# Fitting a minibinder to a Marinovum thioredoxin family protein

A tryptophan sits on a loop just ahead of a pair of cysteines, marking one edge of the site. The target is a thioredoxin family protein from Marinovum, and the binder is a helical miniprotein of 86 residues.

Target sequence: MTLAAPALLPKSSDDVTASITSYWVEFDRSRIAREVSQGKTVFVDVTADWCITCKANKTLVLDREPVLGALGEEGVIAMRADWTRPDAKIQSYLEAHGRYAIPLNIVYGPNAPEGIILSELLSADAVLEALSAANLSAVRKR

Starting binder: GEEEKDEFRAEVLSIDSDEELERWARRVFEERGLSEEYVARAMQAHRSAIKIKELLRSGKLSESDRELRAEMFEFILNEIFALPRQ

Predicted starting complex, target first:
């Protein structure tokens, strides 16, 4: 009998997950406004190899579902500013937000072009809520 | 060893405020001759650990948030313990 098994679909999540972990783009402050004007959501992660709290956020929230998948969705630009070495552009960006330390995570979108600043200690719910709020026509606070 | 790690955990757990953290950092730097880099990284991480303790004490976290914060606390402590001291 020539009937082939329908199990030709691998768990596509494995392939998508591997692709998603490579979706981080380099920090470019001017790109943020451009992407937002095109209807995109931009998640900015300001981090460094020496930053222990940043590592906790990455390992336990950013690189873990459901946030991992959310940051890789179409229409979301995951942008990473690596401050491991001195960098005047990254320092200027921090200062523009009243910040002098990391971690700093900000979500931009058409509904939040100025950015939604997250707590330095991330949670999956906080990230997902900010991604949604930045791109939705929500009128209520909190 | 593990005994030293357990004693370190107890010391970190006793730090509950920025004032205590600053006193701890001054003592460690002056008495143990630790590098300024180690002290600075440890202080940043300890400040985060203090904030996590405050969140856990608040009693306002969902079960999953509480588990996450406990996991973050352990992660941060392990990283501080592993920092080079020279």
């Amino acid at each position: 009998m020539t009937l082939a098994a329908p199990a030709l679909l691998p768990k596509s999540s494995d392939d998508v997950t591997a692709s998603i972990t490579s979706y981080w783009v380099e920090f470019d402050r001017s790109r943020i406004a451009r992407e937002v004007s095109q209807g995109k959501t931009v998640f900015v992660d300001v981090t460094a190899d020496w930053c222990i709290t940043c590592k906790a956020n990455k390992t336990l929230v950013l690189d873990r579902e459901p946030v991992l998948g959310a940051l890789g969705e179409e229409g979301v630009i995951a942008m990473r500013a690596d401050w491991t070495r001195p960098d005047a552009k990254i320092q200027s960006y921090l200062e523009a937000h009243g910040r002098y330390a990391i971690p700093l995570n900000i979500v931009y979108g058409p509904n939040a072009p100025e950015g939604i600043i997250l707590s330095e200690l991330l949670s999956a719910d906080a990230v997902l809520e900010a991604l949604s709020a930045a791109n939705l026509s929500a009128v209520r606070k909190r | 060893g593990e005994e030293e790690k357990d004693e370190f955990r107890a010391e970190v757990l006793s730090i509950d405020s920025d004032e205590e953290l600053e006193r701890w950092a001054r003592r460690v730097f002056e008495e143990r001759g630790l590098s300024e880099e180690y002290v600075a990284r440890a202080m940043q991480a300890h400040r985060s650990a203090i904030k996590i303790k405050e969140l856990l004490r608040s009693g306002k976290l969902s079960e999953s948030d509480r588990e996450l914060r406990a996991e973050m606390f352990e992660f941060i402590l392990n990283e501080i313990f592993a920092l080079p001291r020279q």

All structures here are computed, and the effect of each change is inferred from the predicted interface rather than measured.

In the starting model, the binder's helix 3 runs past the target's Trp50, Ile52 and Thr53 toward a loop carrying Glu120, Leu121 and Leu122. Helix 4 reaches that same loop and lies along the target's helical stretch from Ile52 to Val61. Each candidate is made from the parent sequence, meaning the best design so far, and compared with it.

## The target's tryptophan and leucine loops

The first candidate combines Lys51→Tyr in the binder's helix 3 with Arg69→Trp in helix 4. Predicted binding is far worse than that of the parent sequence. Lys51 rests against the target's Glu120, whereas tyrosine leans on its Leu121. Tryptophan still touches Leu121 but lacks arginine's hydrogen bonds to the backbone of target Leu121 and Leu122. Covering backbone groups without satisfying them could be costly, though either change may be responsible.

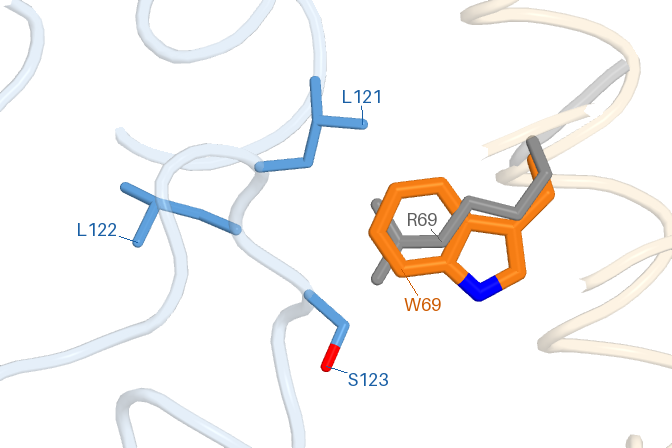
Arg69→Trp beside target Leu121, Leu122 and Ser123, with the old side chain in gray, the new one in orange and the target's residues in blue. Throughout, dashed lines are the polar contacts of just the one model drawn; the description keeps to bonds found in a majority of the models.

Next come Arg41→Gln in helix 3 and Leu83→Glu in the binder's tail. My read of the prediction: probably a loss in affinity. Glutamine stays against the target's Trp50 but gives up arginine's hydrogen bond to its backbone. Glutamate loses leucine's contact with target Ile52, a greasy side chain with little to offer a charged group. Both losses could contribute.

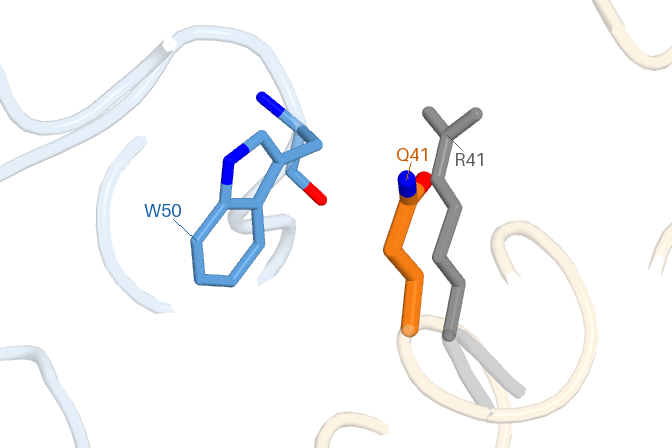
Arg41→Gln next to the target's Trp50.

Another candidate pairs Ser48→Met in helix 3 with the same Leu83→Glu. The predicted consequence: greatly weakened binding. The small serine hydrogen-bonds to target Thr53, while methionine spreads across Thr53, Glu120 and Leu121 without that bond. The binder's Gln44 also loses its hydrogen bond to the backbone of target Ile102, and the tail again lets go. Extra bulk may be displacing helix 3, although methionine is not tested alone.

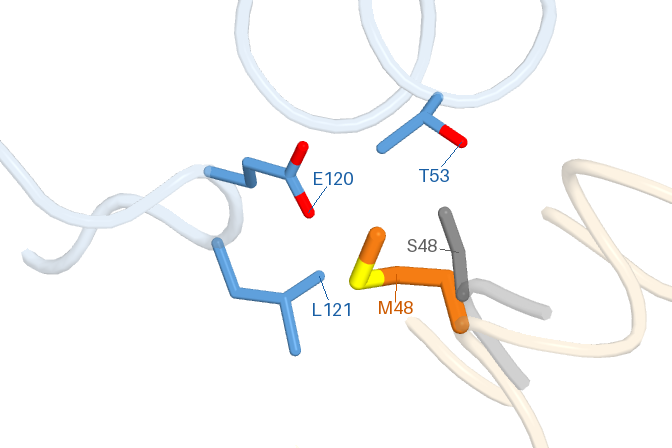
Ser48→Met among the target's Thr53, Glu120 and Leu121.

After Arg41→Asn and Arg69→Glu, the binder's modelled binding falls far below that of the parent sequence. Asparagine, like glutamine, touches target Trp50 without bonding to its backbone. Glutamate finds no lasting partner, plausibly because it cannot donate hydrogen bonds to backbone carbonyls as arginine can. Binder Ser48 and Leu83 also lose their snug fit against target Thr53 and Ile52, respectively.

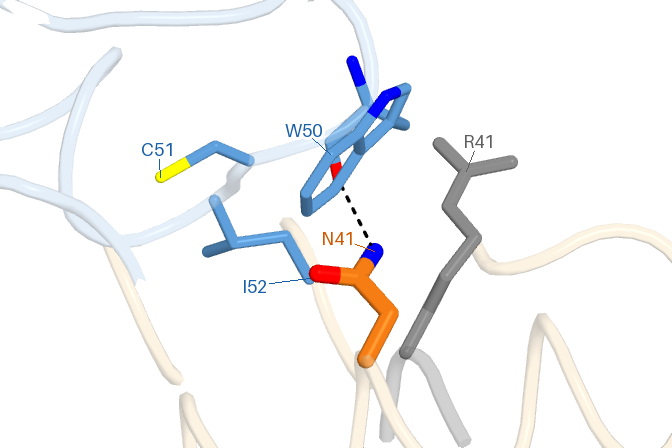
Arg41→Asn alongside target Trp50, Cys51 and Ile52.

Here's my read on Arg69→Tyr alone: probably no real difference in predicted affinity. Tyrosine keeps the hydrogen bonds to the backbone of target Leu121 and Leu122, though it no longer nestles against Leu121, and binder Met72 slips off target Asn57. A long side chain tipped with a hydroxyl can apparently stand in for arginine in this setting. The starting design remains the parent sequence.

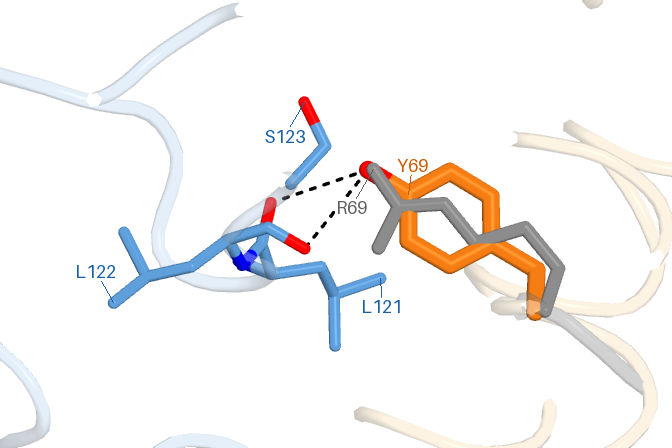
Arg69→Tyr at the target's Leu121, Leu122 and Ser123.

## The middle of helix 3 and an outlying loop

Ala45→Gly and Ser48→Pro arrive together in the binder's helix 3. The computed consequence: weakened binding. Without alanine's methyl group, position 45 only grazes target Ile52. Proline sits against target Thr53 but cannot reproduce serine's hydrogen bond, and the link from binder Gln44 to target Ile102 disappears. Glycine and proline both tend to destabilize helices, so the cost may lie in the helix as well as its contacts.

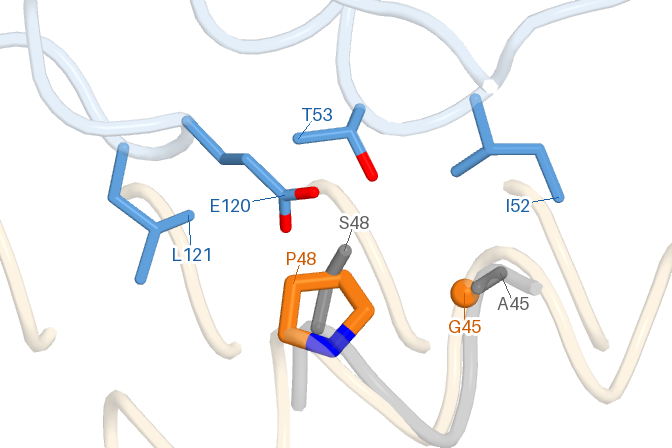
Ser48→Pro and Ala45→Gly facing target Ile52, Thr53, Glu120 and Leu121.

With Ile15→Val, in a binder loop, expected binding is on par with that of the parent sequence. Neither side chain has a lasting contact with the target, so trimming a carbon here probably goes unnoticed at the interface. The change is not kept.

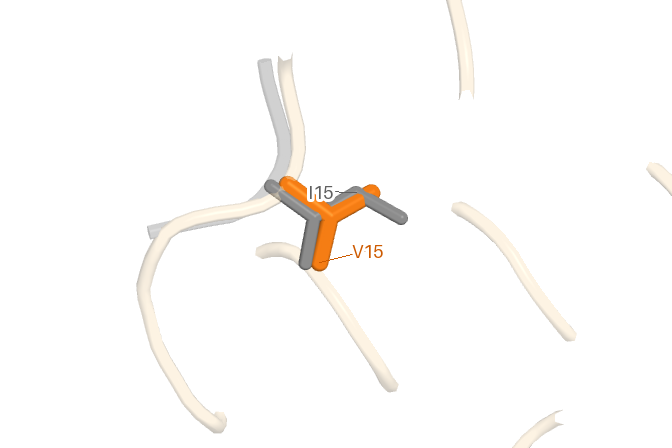
Ile15→Val, with no target residue near enough to draw.

## Around the target's Leu121 and Thr53

My read on Arg69→Ile, back in helix 4: probably a large loss in predicted affinity. Arginine's bonds to the backbone of target Leu121 and Leu122 vanish, and isoleucine makes no stable contact in their place. A pair of leucines might seem to invite a hydrophobic partner, but their backbone is polar, and a short, branched hydrocarbon cannot hydrogen-bond to it.

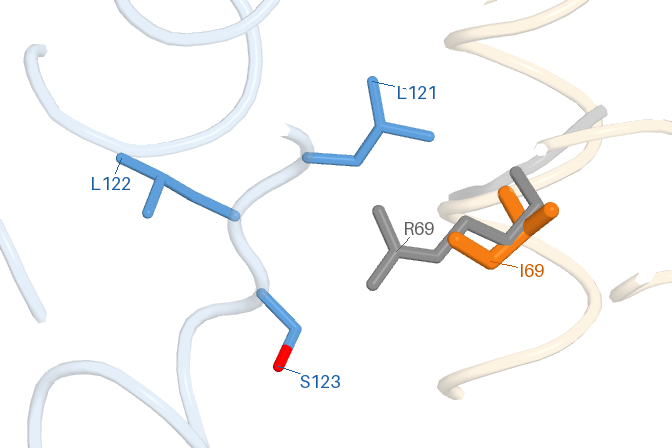
Arg69→Ile opposite target Leu121, Leu122 and Ser123.

The modelled consequence of Arg69→Leu: weakened binding. Leucine also loses hold of the target's loop, while binder Ser48 gains a hydrogen bond to target Glu120. That bond, or leucine's greater ease in a helix, might explain why the drop is smaller than with isoleucine.

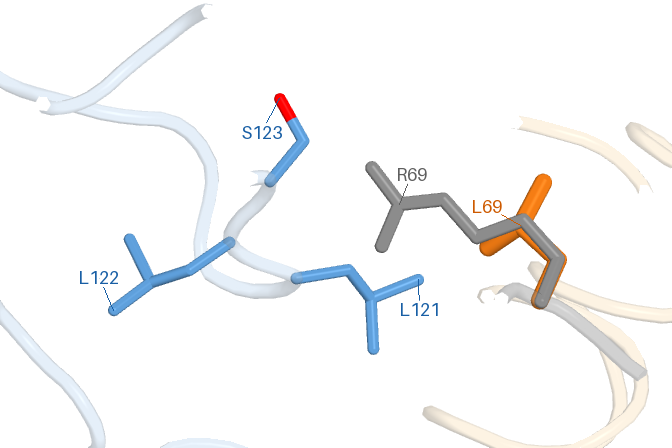
Arg69→Leu near the target's Leu121, Leu122 and Ser123.

The next candidate carries Ser48→Leu in helix 3 and Glu79→Val in helix 4. Its computed binding is much worse than the parent sequence's. Leucine touches target Thr53 and Leu121 but forfeits serine's hydrogen bond. Valine stays against target Ile52 but loses glutamate's salt bridge to target Lys55, and the binder's own Ile52 parts from target Leu121.

As with methionine and proline at position 48, binder Gln44 loses its bond to target Ile102. The pattern suggests that serine helps seat helix 3, though each replacement comes with a second change.

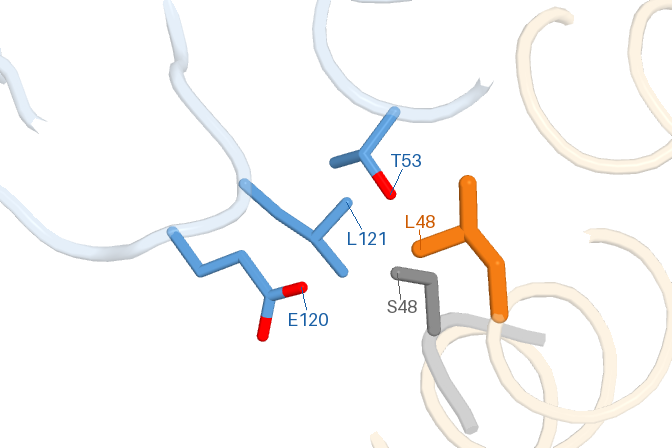
Ser48→Leu beside target Thr53, Glu120 and Leu121.

## Helix 1 and the contact with the target's Ile52

Here's my read on Glu11→Lys, in the binder's helix 1: probably a gain in predicted affinity. Neither residue holds a contact with the target. Elsewhere, binder Arg41 no longer sits close to the similarly positive target Lys55, and binder Ile76 leaves target Ala56. Less repulsion could help, but the same separation occurs in several poorer candidates, so the contacts do not really explain the gain. The Lys11 design becomes the parent sequence.

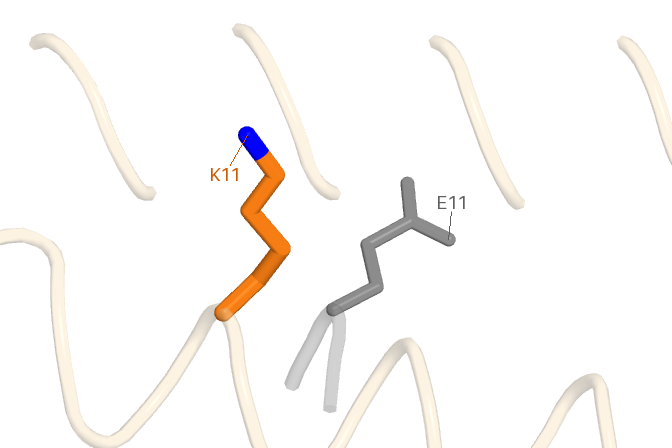
Glu11→Lys, with the old binder laid onto the new pose and no target residue close enough to show.

Ser14→Thr in helix 1 is then combined with Ala45→Gly in helix 3. The expected consequence: sharply weakened binding. Position 14 stays clear of the target, while glycine loses alanine's contact with target Ile52. Binder Gln44 gains a hydrogen bond to that isoleucine's backbone, apparently without making up the difference. The missing methyl and a floppier helix are plausible causes, but threonine cannot be ruled out.

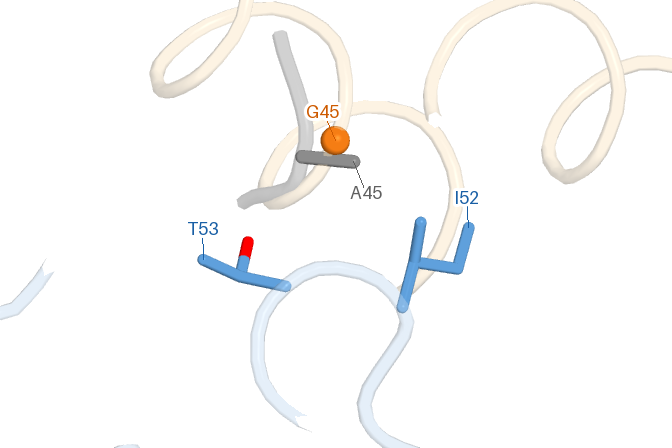
Ala45→Gly next to target Ile52 and Thr53.

## Along helix 4

Arg69→Tyr returns, now in a binder carrying Lys11. Predicted binding is far worse than that of the parent sequence. Tyrosine again preserves the bonds to the backbone of target Leu121 and Leu122, and binder Ile76 even regains target Ala56, so the contacts leave this drop unexplained. A change that looks neutral in one sequence need not stay neutral in a close relative.

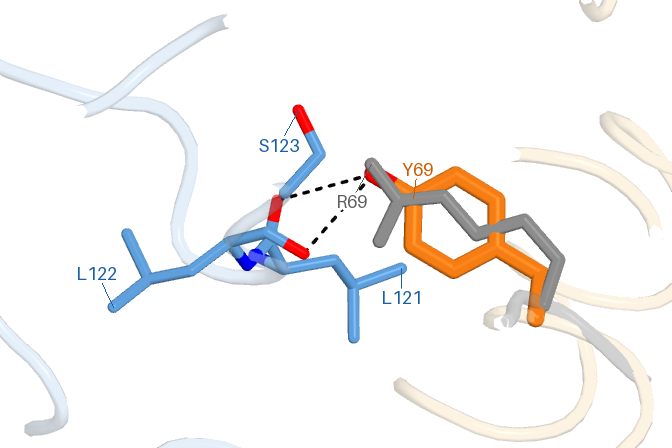
Arg69→Tyr alongside target Leu121, Leu122 and Ser123.

My read on the neighbouring binder changes Glu71→Lys and Met72→Trp: probably a steep loss in modelled affinity. Lysine replaces a salt bridge to target Arg64 with a nearby like charge. Methionine lies against target Ala56, Asn57 and Leu60, while tryptophan also reaches Thr53 and Leu121 and hydrogen-bonds to Asn57. Meanwhile, binder Ile52 and Arg69 lose their links to target Leu121, and binder Phe75 leaves target Leu60. The big ring may be gaining its contacts at its neighbours' expense.

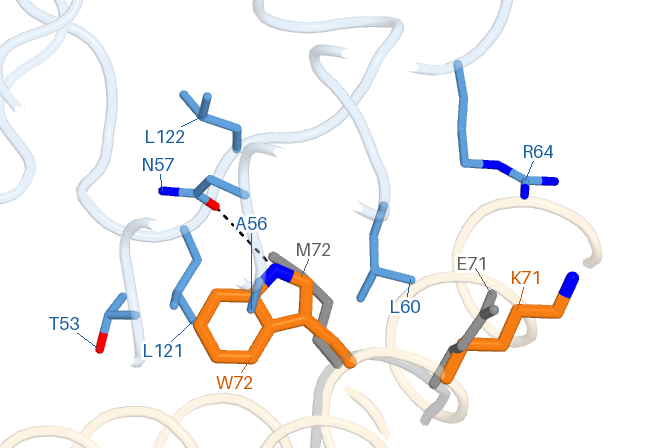
Met72→Trp and Glu71→Lys amid target Thr53, Ala56, Asn57, Leu60, Arg64, Leu121 and Leu122.

With Glu71→Lys alone, computed binding is about level with that of the parent sequence. The salt bridge to target Arg64 is gone and binder Phe75 again leaves target Leu60, but lysine's carbon chain rests on Leu60 as glutamate's does. The bridge therefore looks dispensable, which points to tryptophan, by itself or together with lysine, as the previous candidate's problem. The parent sequence keeps Glu71.

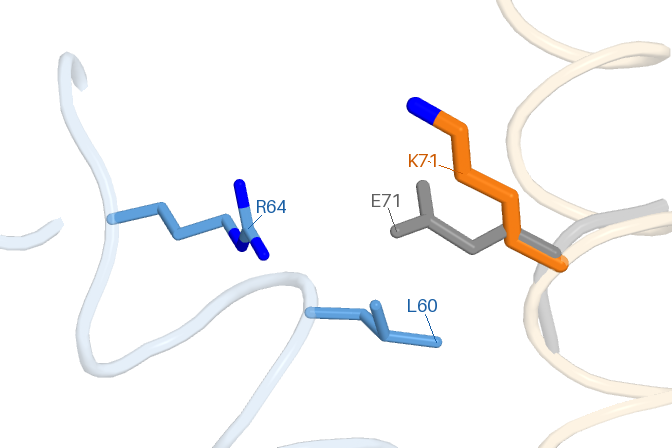
Glu71→Lys beside target Leu60 and Arg64.

## Behind the binding face

Trp24→Tyr in the binder's helix 2 is paired with Ala49→Leu in helix 3. The predicted consequence: strengthened binding. Neither position has a lasting target contact before or after, but binder Ile76 settles back onto target Ala56. A smaller ring and a larger aliphatic side chain might adjust how the helices fit together, though neither can be credited separately. Both changes are kept.

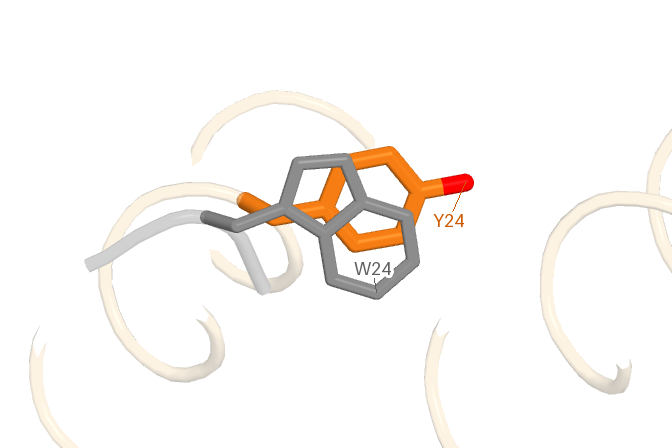
Trp24→Tyr, with no target residue within drawing range.

## What this target wants

The best design overall carries Glu11→Lys, Trp24→Tyr and Ala49→Leu, and is predicted to bind far better than the starting binder, with a confidently modelled interface.

Final binder: GEEEKDEFRAKVLSIDSDEELERYARRVFEERGLSEEYVARAMQAHRSLIKIKELLRSGKLSESDRELRAEMFEFILNEIFALPRQ

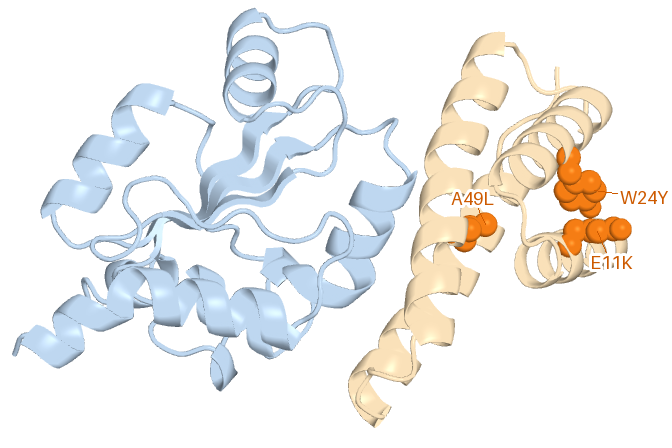
The whole final complex, with the target in pale blue, the binder in pale orange and the side chains that differ from the start as orange spheres.

The predictions favor a long hydrogen-bond donor at binder position 69, reaching the backbone of target Leu121 and Leu122. Arginine is the dependable choice. Tyrosine is tolerated in only one background, and leucine and isoleucine both fall short.

On helix 3, they favor small residues facing target Ile52 and Thr53: alanine at 45 and a hydrogen-bonding serine at 48, with binder Gln44 reaching the backbone of target Ile102. Binder Arg41 against target Trp50 and a hydrophobic Leu83 against target Ile52 also look worth keeping, although all this evidence comes from paired changes.

On helix 4, the binder's Leu68, Met72, Phe75 and Ile76 form a hydrophobic face against the target's helical stretch, though only Met72 is varied. Binder Glu79 pairs with target Lys55 and is safest left in place, while the charge at 71 seems negotiable.

The models argue against extra bulk at 48 or 72 and against glycine or proline in the middle of helix 3. They favor keeping the contacting side chains and exploring the rest of the binder, where every predicted gain here arises.